The binder covers a surface of MraZ, a transcriptional regulator from Acidithiobacillus ferrooxidans, formed mainly by two helical stretches and the loop between them. Neighbouring loops complete a site that mixes hydrophobic, polar and charged side chains. The binder is a 70-residue minibinder with three helices. All structures and binding effects described here come from prediction rather than measurement.

Target sequence: MFRGTHRHSLDSKGRMNVPARFRDWLNAHCDGQLVVTIDAQSQKGERCLVAYPLPTWEKVERRIAELPSNNPAARQFQRLFVGQSEELRLDAQARILLSPNLRKFAELDKELVLVGQIDKFEIWDAARWDACQETWLSGADGFACLGDLVL

Starting binder sequence: SDAEEEANRLFASFLNSLASEDDLPAAFGRFLRSYIRVAERSGDPELLRQAEQLTADYRRLVERHRRANQ

Predicted complex (target, then binder):
Amino acid sequence: MFRGTHRHSLDSKGRMNVPARFRDWLNAHCDGQLVVTIDAQSQKGERCLVAYPLPTWEKVERRIAELPSNNPAARQFQRLFVGQSEELRLDAQARILLSPNLRKFAELDKELVLVGQIDKFEIWDAARWDACQETWLSGADGFACLGDLVL
Amino acid sequence: SDAEEEANRLFASFLNSLASEDDLPAAFGRFLRSYIRVAERSGDPELLRQAEQLTADYRRLVERHRRANQ
Repeated sequence: MFRGTHRHSLDSKGRMNVPARFRDWLNAHCDGQLVVTIDAQSQKGERCLVAYPLPTWEKVERRIAELPSNNPAARQFQRLFVGQSEELRLDAQARILLSPNLRKFAELDKELVLVGQIDKFEIWDAARWDACQETWLSGADGFACLGDLVL
Repeated sequence: SDAEEEANRLFASFLNSLASEDDLPAAFGRFLRSYIRVAERSGDPELLRQAEQLTADYRRLVERHRRANQ
């Protein structure tokens, strides 16, 4: 399972490493295979990517396929979420190559933050993640908005 | 329109929850209830038609999941 926040670099070609625990899990459970796409709820200033182990993605994909194909919102969602998805595999150095399109969507620069989300993880630009986290923690609604969701 | 935008936001929120939701019929049902409320409040013929289509889709989804449990 994927937990915690992890800081990594993106090289000039768009390659990034994953944390050792994420790499080990991916290699052990799905031969290093994952799918990266946009976060469907991303807003300007809070854009990130989401990385799914291939088996997790296939479950999500089947759920999406059960939805109405003629609904305009469902088609728009499929064009963005499924249409921007890329199947990737960890290379021999436990790296993945993020396409220019995905890097542009999430506005990625040289420093990244990977955020574990249990069965998936997010990929953020580090400066943007820090700015968002500062806003979330310092606002008048900081932990108050989490009160209804905390166990 | 405001109603169309609200309906689209409901749909996007539901779709984004699919990765973490194990009970798809229940999640769809909650979304559908909210969508119908927006469509009925607005009186928008297009939203009402889409609500009827989503209701039919929900019934098919529930039936598929019922059969899978047999």

Each round makes substitutions in the baseline, the best binder so far.

## Round 1: L18T

Binder Leu18, in helix 1, rests against target Arg63 and hydrogen-bonds to it through the backbone. With L18T, the design is expected to be a weaker binder and is dropped. No reliable bound arrangement emerges, but the shorter, more polar threonine plausibly gives up hydrophobic packing.

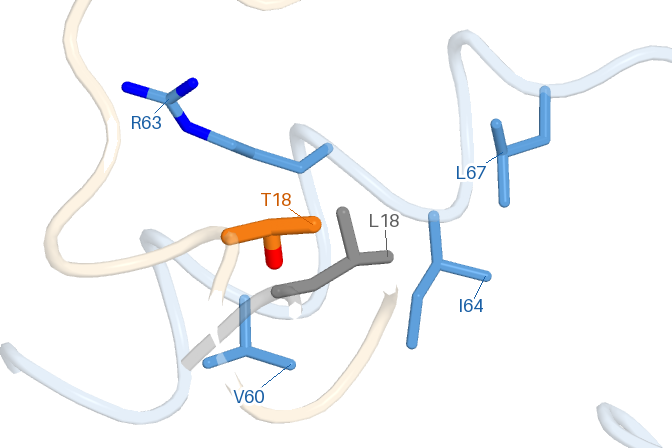
L18T beside target Val60, Arg63, Ile64 and Leu67, with the old side chain gray, the new one orange and target residues blue. Here and below, any dashes link polar atoms that lie close in one sampled model; a bond that most other predictions lack is treated as absent in the text.

## Round 2: N16I/L24D/Q53E

Binder Asn16 touches target Ala40 and hydrogen-bonds to Gln41, binder Leu24 lies against target Arg63, and binder Gln53 has no lasting contact. The variant is expected to be a weaker binder, so the baseline stays. Its placement is uncertain. Losing the amide's hydrogen bond or putting a charge in place of leucine could each be responsible.

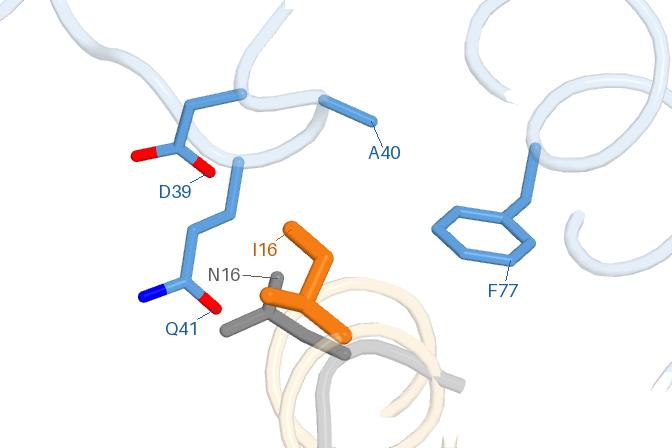
N16I with target Asp39, Ala40, Gln41 and Phe77.

## Round 3: N8D/F11Y

In binder helix 1, Asn8 grazes target Ala73, while Phe11 sits against target Asn71, Ala73 and Ala74. This pair is expected to make a stronger binder and becomes the baseline.

Both new side chains meet target Phe77, and Tyr11 retains the contact with Ala74. Elsewhere, binder Ala19 gains a backbone hydrogen bond to target Lys59 while leaving Tyr52, and binder Leu15 loses target Phe77. The helix may be settling differently, though neither substitution can be credited alone.

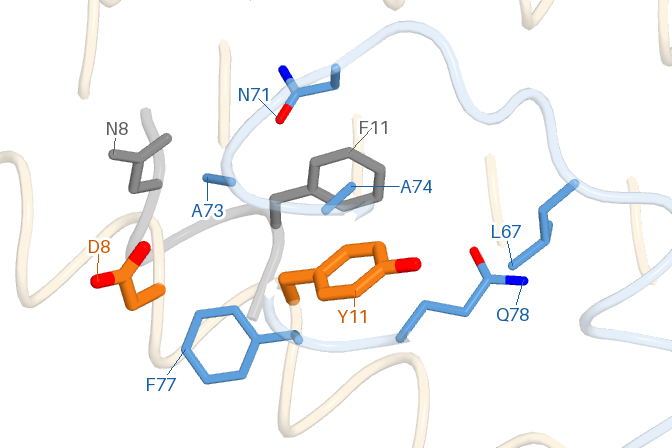
F11Y and N8D near target Asn71, Ala73, Ala74, Phe77 and Gln78.

## Round 4: D2E/Y11F/A56R

Binder Tyr11 contacts target Ala74 and Phe77, whereas binder Asp2 and Ala56 have no regular partner. Predicted binding is about the same, and the baseline is kept. Phe11 touches the same two residues and the other new side chains stay off the target, suggesting that the ring matters more here than its hydroxyl.

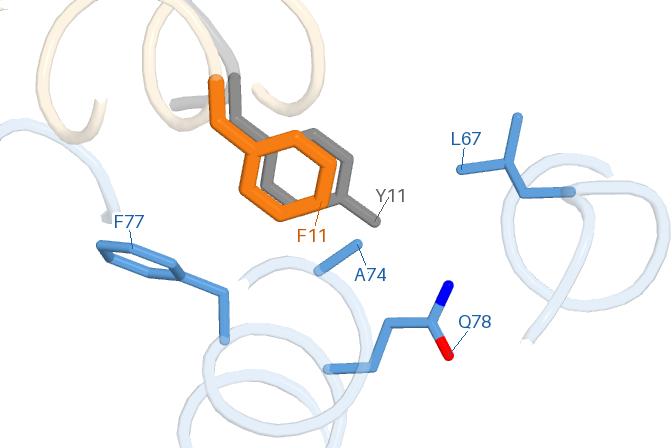
Y11F with target Leu67, Ala74, Phe77 and Gln78.

## Round 5: S13A/S20R

Binder Ser13 makes no consistent contact, and Ser20 only brushes target Lys59 and Asp119. The variant is expected to be a comparable binder and is not adopted. Arg20 forms a salt bridge with target Asp119 and a hydrogen bond to the Gln117 backbone. It also approaches target Lys120, whose positive charge may offset those gains.

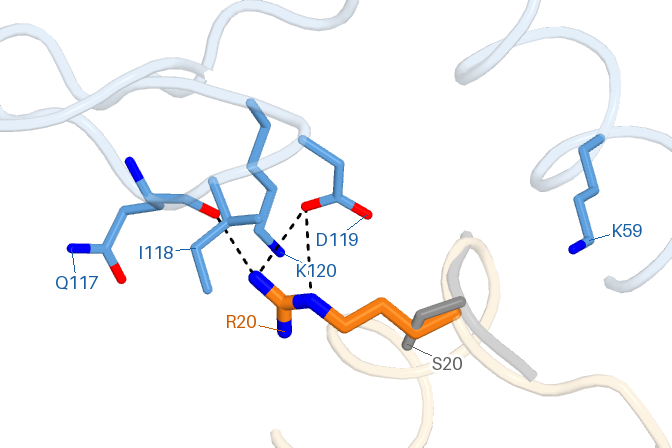
S20R among target Lys59, Gln117, Ile118, Asp119 and Lys120.

## Round 6: Y11F/S20G/Y35F

Binder Tyr11 lies on target Ala74 and Phe77. Binder Ser20 lightly touches target Lys59 and Asp119, as binder Tyr35 does target Asn71. A weaker binder is expected, and the substitutions are discarded.

There is no dependable model of this complex. Since Y11F is tolerated in round 4, suspicion falls on glycine loosening the end of helix 1, or on the loss of the Tyr35 hydroxyl.

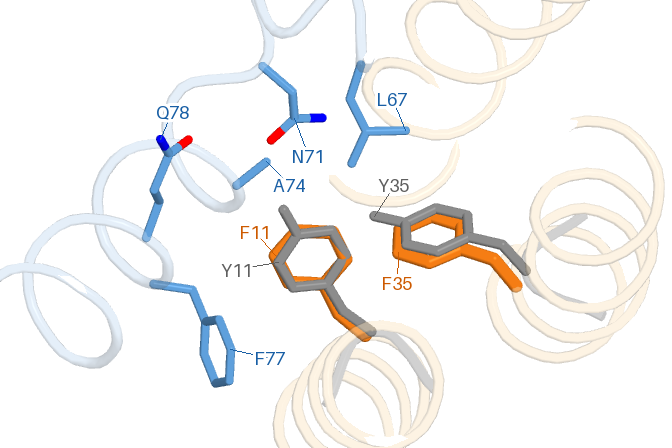
Y11F and Y35F with target Leu67, Asn71, Ala74, Phe77 and Gln78.

## Round 7: D57E

Asp57, in binder helix 3, rests on target Pro68. Lengthening it to glutamate leaves expected binding essentially unchanged, so aspartate stays. Glu57 keeps both the charge and the proline contact, which may be why either acid serves.

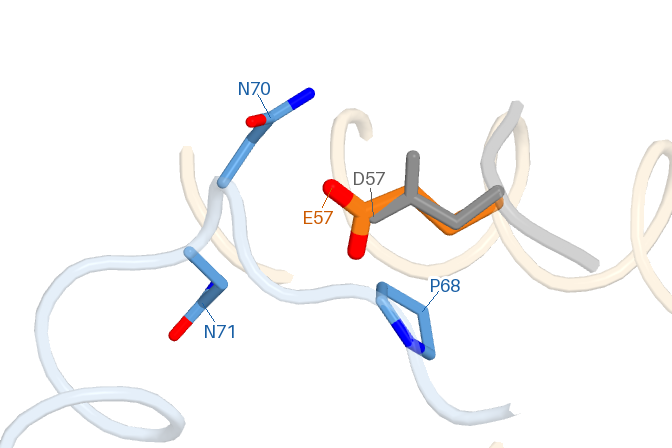
D57E beside target Pro68, Asn70 and Asn71.

## Round 8: D22Q/R49L

Binder Asp22, in the loop after helix 1, forms a salt bridge with target Lys59; binder Arg49 has no settled contact. The result is expected to be neither a stronger nor a weaker binder, and the baseline holds. Gln22 only skims target Lys59 and Arg63. The salt bridge may be worth little, or shifts elsewhere, such as binder Leu15 regaining target Phe77, may compensate.

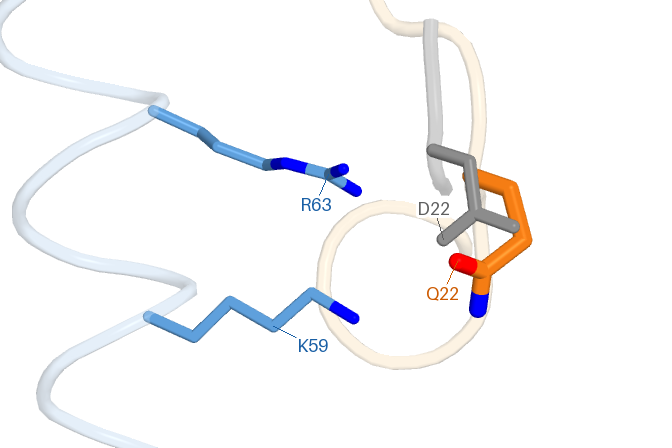
D22Q with target Lys59 and Arg63.

## Round 9: D8S/Y11F/L18M/Y35F

Binder Asp8 and Tyr11 share target Phe77, with Tyr11 also on target Ala74. Binder Leu18 nestles against target Val60, Arg63 and Ile64, and binder Tyr35 grazes target Asn71. Together the substitutions are expected to give a weaker binder, and none is kept.

The variant cannot be placed with confidence. It alters Leu18, as round 1 does, and repeats Y11F/Y35F from round 6, so a poorer fit of flexible methionine is only one possible cause.

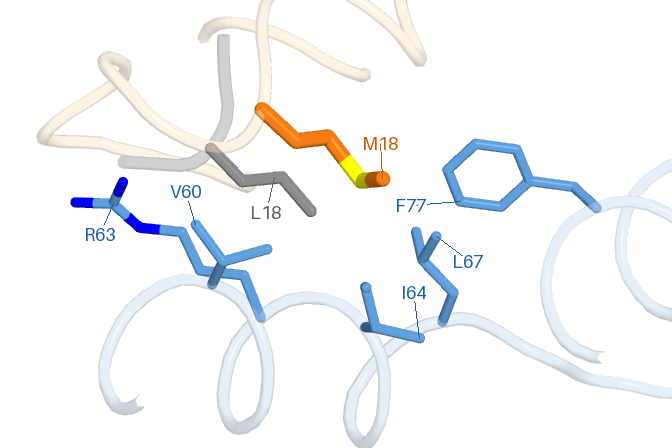
L18M among target Val60, Arg63, Ile64, Leu67 and Phe77.

## Round 10: A12G

Binder Ala12 presses against target Ala40 and Gln41. Removing its methyl group is expected to yield a stronger binder, and A12G is carried forward.

Gly12 makes only faint contact with those residues, while binder Ser13 now reaches target Gln41. Glycine usually costs helix stability, so the gain suggests that space is tight here and the helix sits better against the target loop without a side chain.

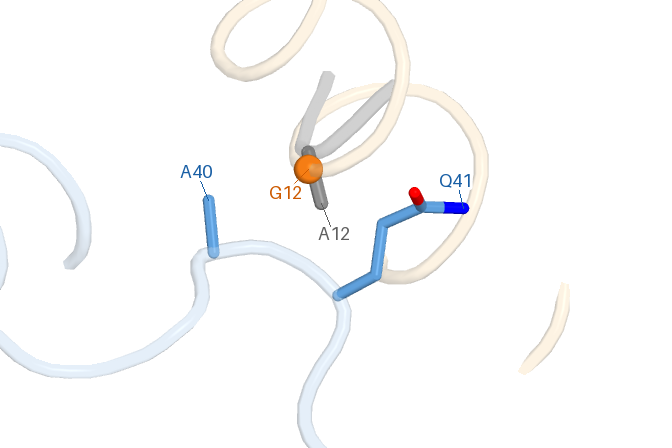
A12G opposite target Ala40 and Gln41.

## Round 11: Y11L/L24Y

In this baseline, binder Tyr11 touches target Ala74 and Phe77 and hydrogen-bonds to Gln78. Binder Leu24 contacts target Glu66 and Leu67. The double variant is expected to be a weaker binder and is set aside.

Leu11 reaches target Ala73 and Ala74 but neither Phe77 nor Gln78. Binder Tyr24 turns to target Arg63, hydrogen-bonding to its backbone. Either the missing ring at position 11 or the extra bulk at 24 could explain the decline.

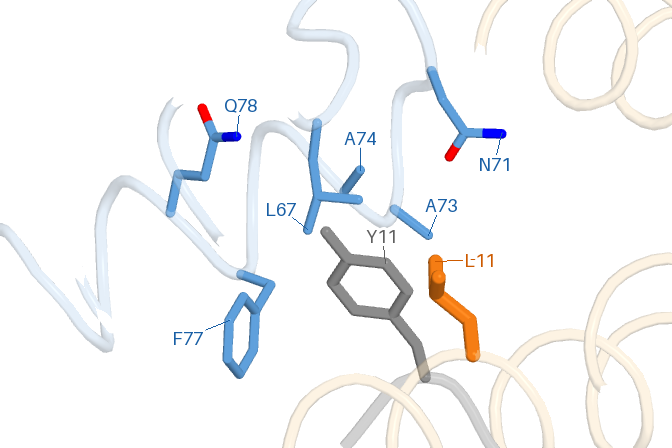
Y11L near target Ala73, Ala74, Phe77 and Gln78.

## Round 12: G12A/L24Y/E40R

Binder Gly12 just reaches target Ala40 and Gln41, binder Leu24 lies on target Glu66 and Leu67, and binder Glu40 has no stable contact. The prediction is for a weaker binder, leaving the baseline in place. No trustworthy pose is available, but G12A undoes the favorable change of round 10, and L24Y may add to the cost.

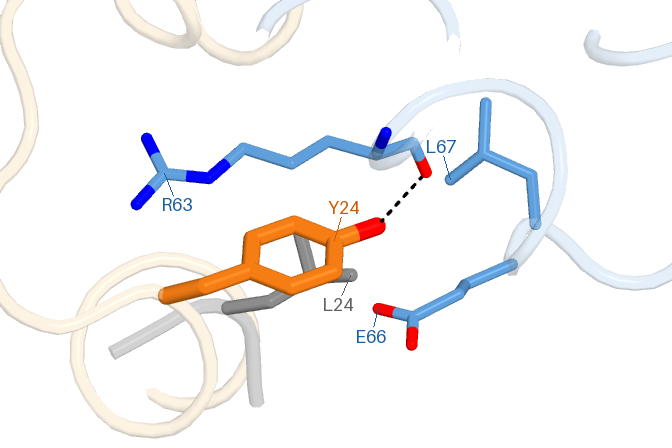
L24Y with target Arg63, Glu66 and Leu67.

## Round 13: S13A/S20R/E52R/V62A

Binder Ser13 touches target Gln41, and binder Ser20 brushes target Asp119. Glu52 and Val62, in binder helix 3, lack steady partners. This design is expected to be a stronger binder, and all four substitutions enter the baseline.

Ala13 keeps the Gln41 contact, while Arg20 pairs with Asp119 and hydrogen-bonds to the target's Gln117 backbone. S13A/S20R makes no clear difference in round 5, but here the close approach to target Lys120 is absent. That difference, the Gly12 background or the two helix 3 substitutions could account for the gain.

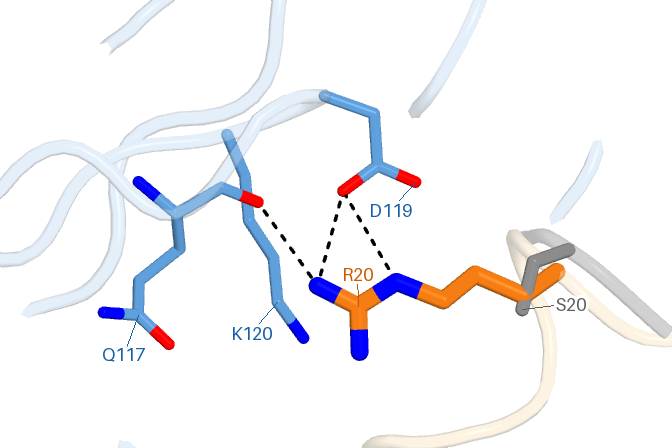
S20R with target Gln117, Asp119 and Lys120.

## Round 14: F31Y/Y58H

Neither Phe31 in binder helix 2 nor Tyr58 in helix 3 consistently touches the target. The variant is expected to be a stronger binder and takes over as the baseline. The new side chains also stay off the target, and binder Leu54 loses its contact with target Asn71. The contacts do not explain this result; an effect on the binder's own fold is possible.

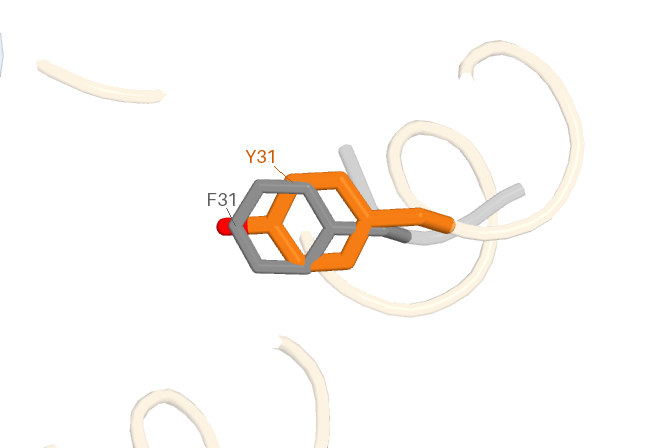
F31Y, with no target residue near enough to be drawn.

## Round 15: G12Y/N16V

Binder Gly12 lightly touches target Ala40, Gln41 and Phe77. Binder Asn16 hydrogen-bonds to target Asp39 and Gln41 and, through its backbone, to Lys120. A far weaker binder is expected, and the pair is rejected.

No convincing complex is predicted. Tyrosine probably crowds a spot where even alanine is less favorable than glycine, and valine cannot make asparagine's side-chain hydrogen bonds. Their separate costs are unknown.

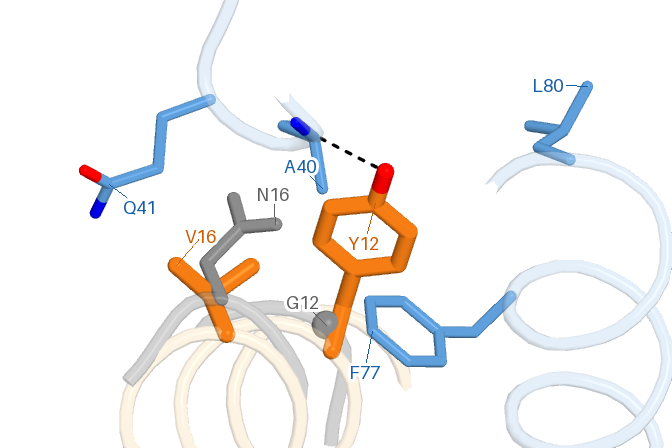
N16V and G12Y, with the old binder laid onto the new pose, near target Ala40, Gln41, Phe77 and Leu80.

## Round 16: E4Q/F14L

Binder Glu4 has no persistent contact, while Phe14 leans on target Leu67. Expected binding stays about level, and the baseline is unchanged. Leu14 keeps the Leu67 contact and binder Gln4 remains unengaged, so position 14 appears not to need an aromatic ring.

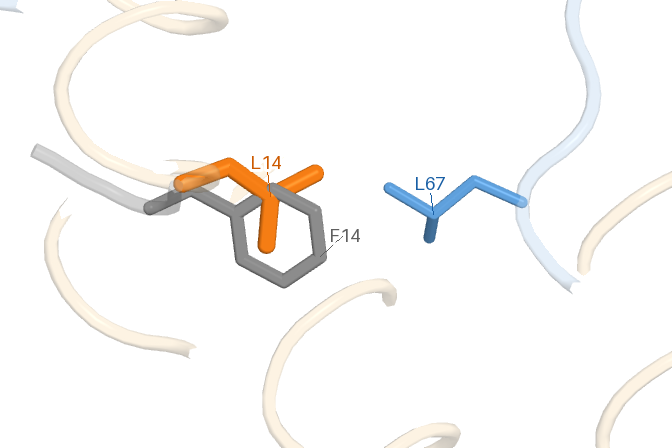
F14L beside target Leu67.

## Round 17: E6A/F14L/R60E

Binder Phe14 again starts on target Leu67, and binder Glu6 and Arg60 have no regular target partner. The combination is expected to be a slightly stronger binder and is retained.

Leu14 still meets Leu67, and the other two positions gain no contacts. Because F14L with E4Q makes little difference, the small gain may come from helix stability or charge distribution, which the contacts cannot confirm.

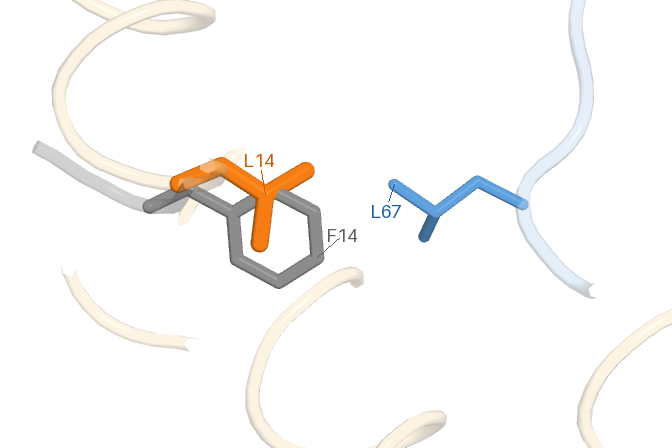
F14L and the neighbouring target residue Leu67.

## The resulting design and what MraZ favors

The round 17 design is the best overall and is expected to be a far stronger binder than the start, with a confidently predicted interface. It carries E6A/N8D/F11Y/A12G/S13A/F14L/S20R/F31Y/E52R/Y58H/R60E/V62A.

Final sequence: SDAEEAADRLYGALLNSLAREDDLPAAFGRYLRSYIRVAERSGDPELLRQARQLTADHRELAERHRRANQ

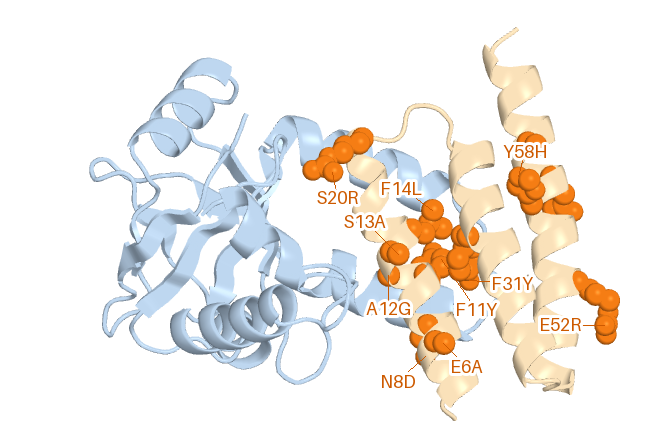
The whole final complex, with the target pale blue, the binder pale orange and side chains that differ from the start as orange spheres.

The predictions favor a binder that lays hydrophobic side chains of helix 1 across the target's helices. Binder Leu15 meets target Ala40, Ile64, Phe77 and Phe81, while binder Leu18 fits against target Val60, Arg63 and Ile64. Position 11 appears to suit an aromatic ring beside target Phe77, and position 14 accepts leucine or phenylalanine against target Leu67. From helix 2, Leu24 and Phe28 extend the packing over target Leu67 and Pro68.

Opposite target Ala40 and Gln41, the favored residues are glycine at binder position 12 and a hydrogen-bonding asparagine at 16. At the edges, binder Arg20 pairs with target Asp119, although its own benefit is not isolated, and binder Arg64 and His65 hydrogen-bond to target Glu66. The salt bridge from binder Asp22 seems dispensable, and either acid serves at position 57.

The predictions argue most directly against threonine at 18 and a side chain at 12. They also suggest avoiding branched hydrophobic residues at 16, aspartate or tyrosine at 24, leucine at 11, methionine at 18, glycine at 20 and phenylalanine at 35, though each of these is seen only alongside other substitutions.